A binder for this M15 family metallopeptidase from Verrucomicrobiota had to cover a chemically mixed surface. Aliphatic and aromatic side chains, spread over helices and loops, lay beside polar and charged groups that are costly to bury without a partner.

Target sequence: MPPVEEAKQVVSVGSDVFGREVFLSPPTARAWHRLHRAAKCEGVHPLLISGFRSFSHQVKIVTRKLRAGQSLEDILRVSAYPGHSEHHAGTALDLGSPQAEPLSEAFEHTPEFNWLTAQASEFGFTLSYPRKNERGIAFEPWHWNYTGPAT

Starting minibinder, 65 residues: MTEEELLELLRIFLRYAKGDPEVYEVAKKLVHLLVKKYPDEESKKKYKEIIKEYGFSYEEMIKNN

The binder met this site with two helices. All structures and outcomes were computed, and none came from experiment. Each mutant was made from, and compared with, the best design so far, called the reference. Residues belong to the binder unless marked as the target's.

## Mutant 1

The sequence containing F13->R, V26->A and K37->I was predicted to bind more loosely, and no reliable pose emerged. F13 had rested on target V59, V62 and P82, and V26 on target T63 and L66, while K37 only grazed target E73. Placing a charge in the nonpolar site of F13 was a plausible cause, though it was not isolated.

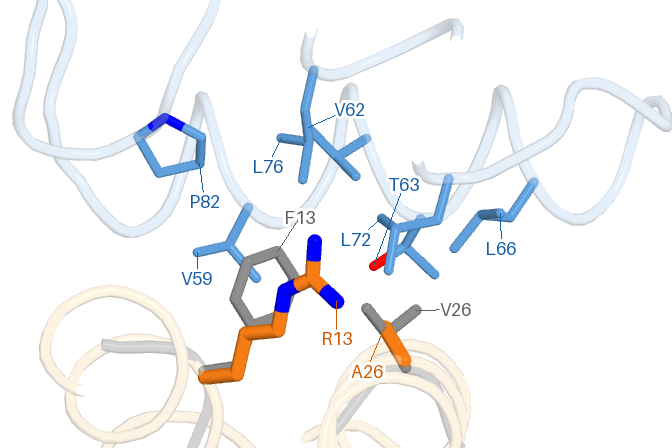
F13->R and V26->A overlaid on the reference pose, with old side chains gray, new ones orange, and target residues, including V59, T63 and P82, blue. These views use one predicted model apiece and draw its polar contacts as dashes; a bond that most other predictions lack is treated as absent in the text.

## Mutant 2

For Y16->F with K29->T, the verdict was a predicted gain, and this mutant became the reference. Without its hydroxyl, the ring at 16 kept target F55 and S56 and also reached target V59, suggesting a preference for nonpolar character. T29 gave up marginal contacts with target L66 and L72, while binder M1 replaced L30 against target L72. Either mutation could have contributed.

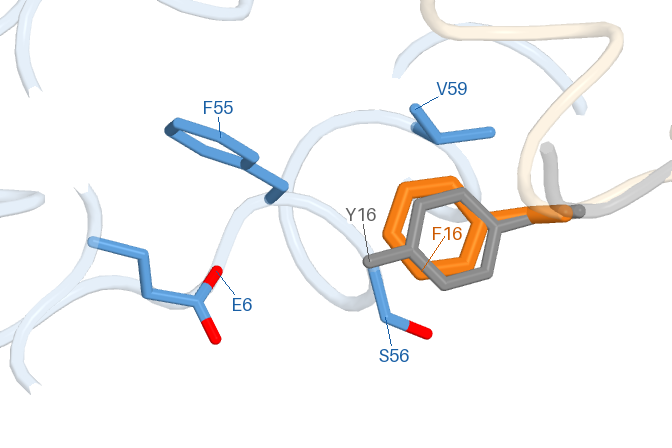
Y16->F beside target F55, S56 and V59.

## Mutant 3

I12->S, R15->F and D20->E left the modelled hold looser. Position 12 exchanged packing on target P82 for a hydrogen bond to target H84, against which E8 stopped packing. Position 15 lost target F55, and loop position 20 its faint contact with target K60. The new hydrogen bonds, including one from the binder's M1 backbone to target E73, apparently did not repay the lost packing.

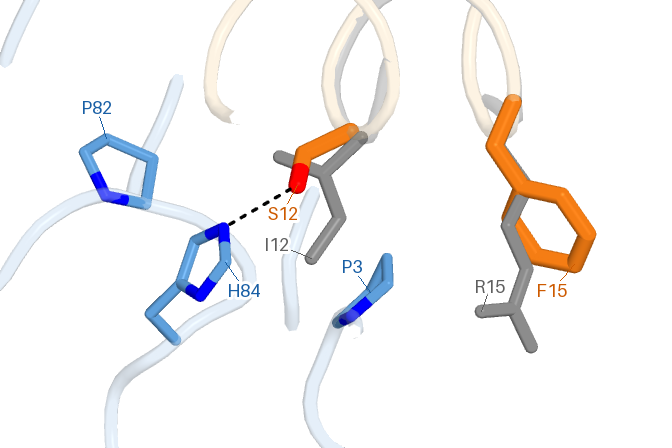
I12->S and R15->F near target P3, P82 and H84, with the old binder overlaid on the new pose.

## Mutant 4

The sequence containing L9->I, I12->V and V26->S was predicted to bind about as tightly as the reference, which stayed. Positions 9 and 12 both left target P82, although I9 kept target Y81 and V12 found target F55. Serine replaced packing on target T63 and L66 with a hydrogen bond to that threonine. Gains and losses seemingly balanced.

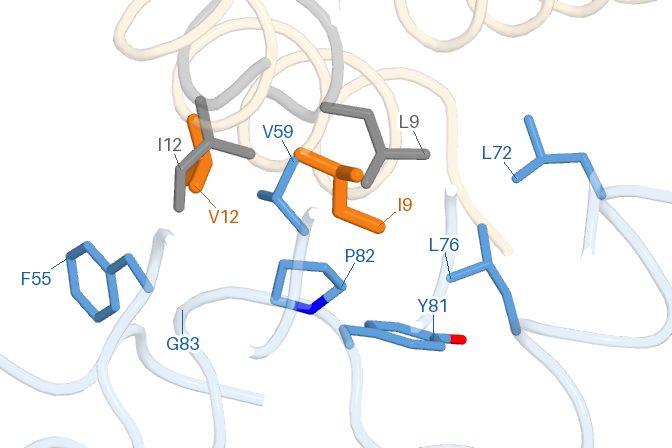
L9->I and I12->V beside target F55, Y81 and P82.

## Mutant 5

The verdict on R15->V with V23->L was a large predicted loss, with no dependable pose. R15 had lain against target F55, and V23 against target V59. Leucine reaches farther than valine and may have crowded the second helix against the target, though shortening residue 15 could also have mattered.

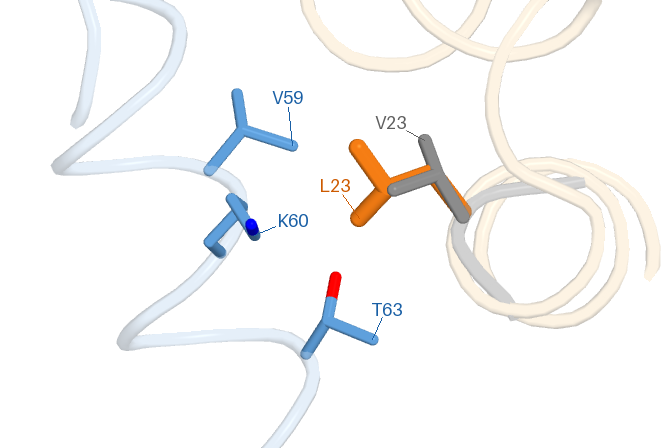
V23->L overlaid on the reference pose, near target V59, K60 and T63.

## Mutant 6

L9->I and L30->K left the computed hold far looser and the binder's placement uncertain. L9 had contacted target Y81 and P82, while L30 brushed target L72. Since I9 was tolerated in mutant 4, suspicion fell on lysine, which would bring a charge beside the target's leucines.

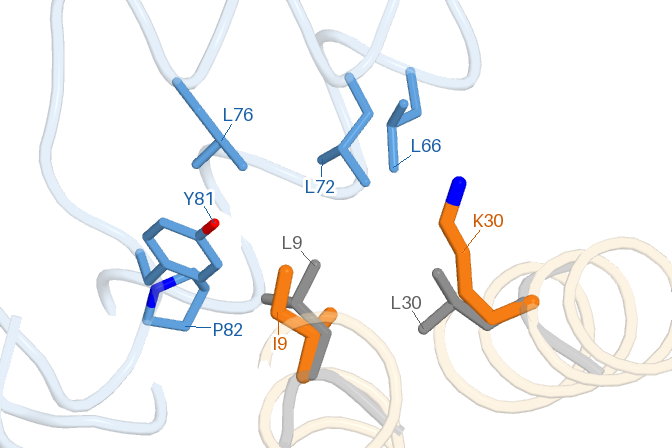
L9->I and L30->K with target L66, L72, Y81 and P82.

## Mutant 7

The sequence containing E8->T and V26->S had essentially unchanged predicted affinity and was not retained. The shorter T8 lost both packing and a hydrogen bond with target H84, but met target P3. S26 again bonded to target T63. As in mutant 4, L30 replaced binder M1 against target L72, and F16 lost target V59.

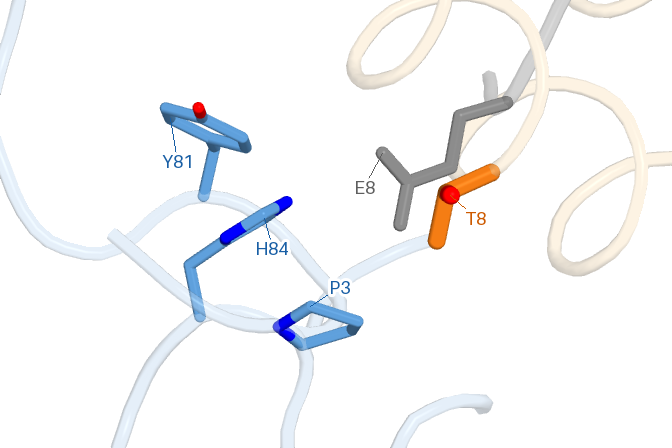
E8->T among target P3, Y81 and H84.

## Mutant 8

For E22->Q with V23->L, the verdict was a large computed loss, without a trustworthy pose. E22 had lain against target R67, and V23 against target V59. Glutamine removed a charge complementary to that arginine, but the recurrence of L23 again suggested crowding.

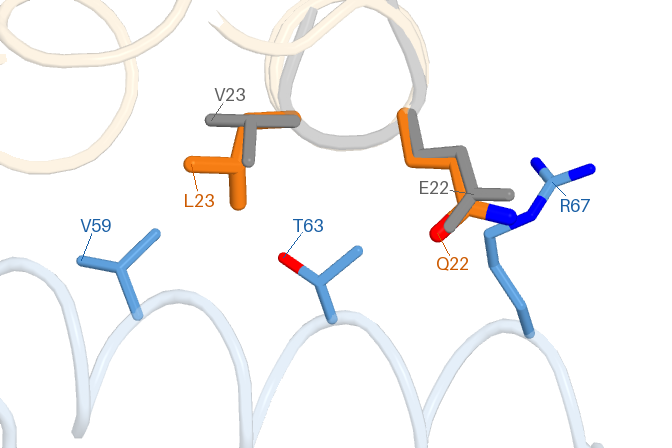
E22->Q and V23->L overlaid on the reference pose, beside target V59, T63 and R67.

## Mutant 9

F16->I, D20->Y and E22->S left the predicted hold much looser and the complex unresolved. The mutations removed a ring that had covered target F55, S56 and V59, along with acidic groups near target K60 and R67. Lost packing, lost charge attraction or both could have been responsible.

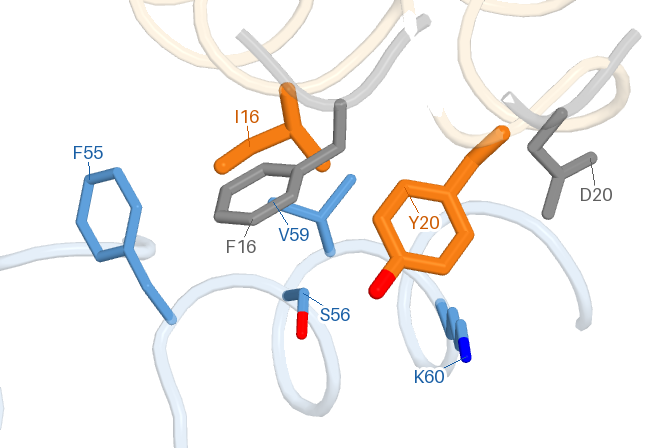
F16->I and D20->Y near target F55, S56, V59 and K60.

## Mutant 10

The sequence containing E5->K and L6->K was expected to bind more loosely. Yet K5 preserved the packing and backbone hydrogen bond with target Y81, and position 6 still only skimmed that ring. Binder M1 lost target L76, but otherwise the contacts offered little explanation.

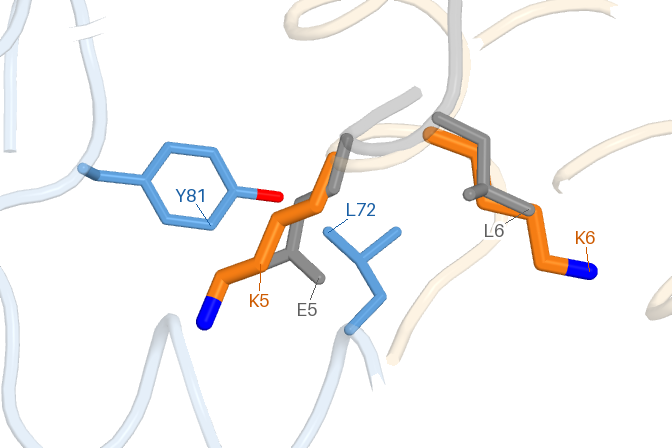
E5->K and L6->K with target L72 and Y81.

## Mutant 11

The verdict on L9->F, E22->V and V26->E was a large predicted loss, and the binder could not be placed reliably. Each mutation carried a possible cost: extra bulk against target Y81 and P82, no countercharge for target R67, and a carboxylate where valine had met target T63 and L66.

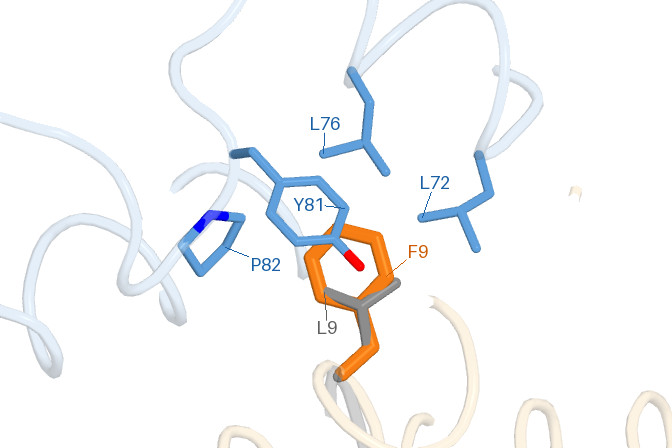
L9->F overlaid on the reference pose, among target L72, L76, Y81 and P82.

## Mutant 12

M1->P and L9->I left the modelled hold tighter, giving a new reference. I9 added target L76 to its contacts with target Y81 and P82, while P1 kept target L76 and Y81 but released target L72. E5 gained a hydrogen bond to the backbone of target M1 and packed against target H84. E8 lost its hydrogen bond to that histidine but met target P3. Because earlier I9 mutants had not improved, proline or the combination may have settled the first helix.

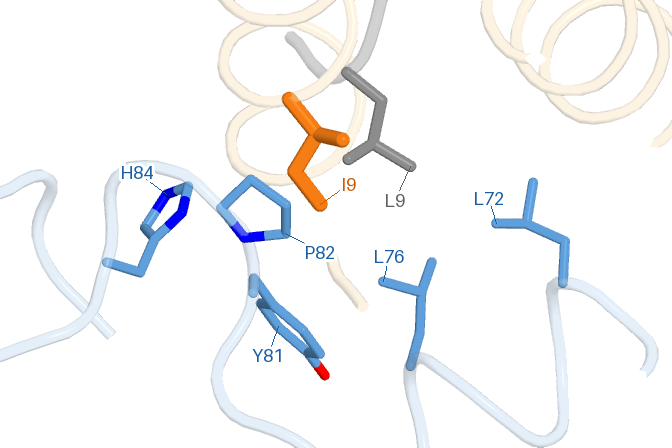
L9->I beside target L76, Y81 and P82.

## Mutant 13

The sequence containing F13->M and V26->I was predicted to bind far more loosely, with no credible pose. Both replacements were nonpolar, so shape probably mattered. Flexible methionine may have substituted poorly for the ring on target V59, V62 and P82, or isoleucine may have crowded target T63 and L66.

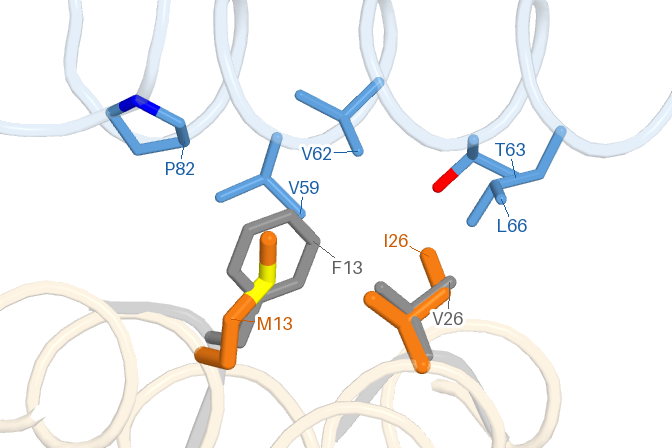
F13->M and V26->I with target V59, V62, T63, L66 and P82.

## Mutant 14

For P1->M, F16->Y and V23->L, the verdict was a large computed loss, with the pose uncertain. The first two mutations restored residues that had contacted target Y81 and F55, respectively, in the starting complex. That made L23, facing target V59, the likeliest cause, although it was never tested alone.

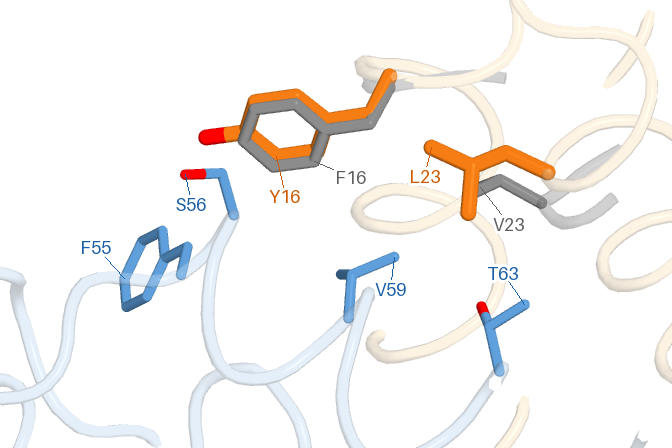
F16->Y and V23->L near target F55, S56, V59 and T63.

## Mutant 15

E8->T, E22->D and V26->S left the predicted hold tighter, and all were carried forward. T8 kept target H84 but lost target P3, D22 preserved the salt bridge with target R67, and S26 hydrogen-bonded to target T63. L33 gained target L72, while F16 lost target V59. T8 and S26 together had been neutral in mutant 7, so the benefit may have come from the shorter acid or from their new setting alongside P1 and I9.

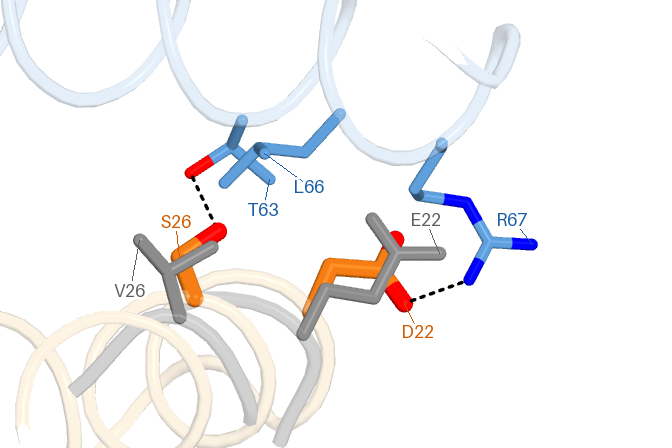
E22->D and V26->S beside target T63, L66 and R67.

## Mutant 16

The sequence containing I12->V and L30->I was predicted to bind far more loosely, in a different pose. Position 12 moved from target F55 to target Y81, and position 30 left target L72 for glancing contacts with target T63 and L66. Small changes in length and branching apparently sufficed to unseat the helices.

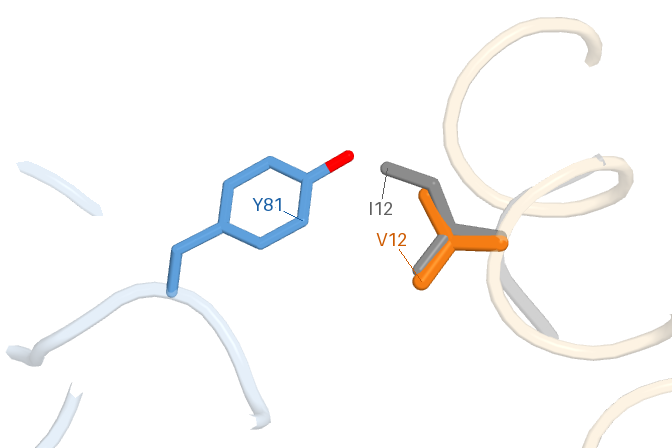
I12->V near target Y81, with the old binder overlaid on the new pose.

## The resulting design

Mutant 15 was the best overall, with far better predicted binding than the start and a confidently modelled interface. It carried M1->P, E8->T, L9->I, Y16->F, E22->D, V26->S and K29->T.

Final sequence: PTEEELLTILRIFLRFAKGDPDVYESAKTLVHLLVKKYPDEESKKKYKEIIKEYGFSYEEMIKNN

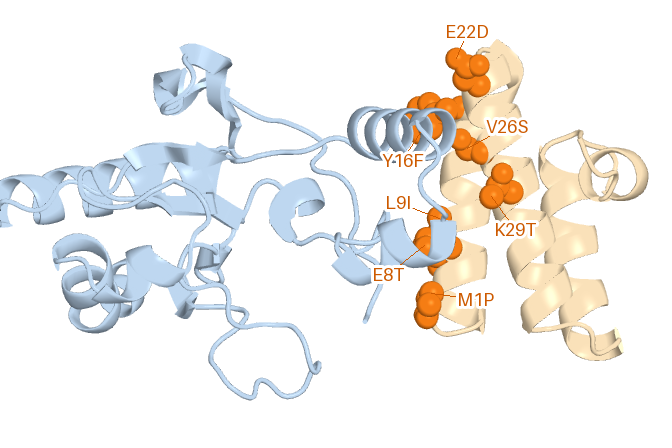
The final complex, with the target pale blue, the binder pale orange and side chains differing from the start as orange spheres.

The predictions favored a nonpolar face on the first helix: I9 against target L76, Y81 and P82, I12 and F16 against target F55, and the F13 ring on target V59, V62 and P82. Near the N terminus, P1, E5 and T8 covered target Y81 and H84. On the second helix they favored a short acid at 22 for target R67, valine at 23 for target V59, a small side chain at 26, where serine could bond to target T63, and leucines at 30 and 33 for target L72.

Because mutations always came in groups, the cautions were inferences. The predictions argued against leucine at 23, replacing the ring at 13 or 16, introducing charge at 13, 26 or 30, removing the acid at 22, and placing lysines at 5 and 6. Even among nonpolar residues, this surface appeared to demand the fitting size and shape.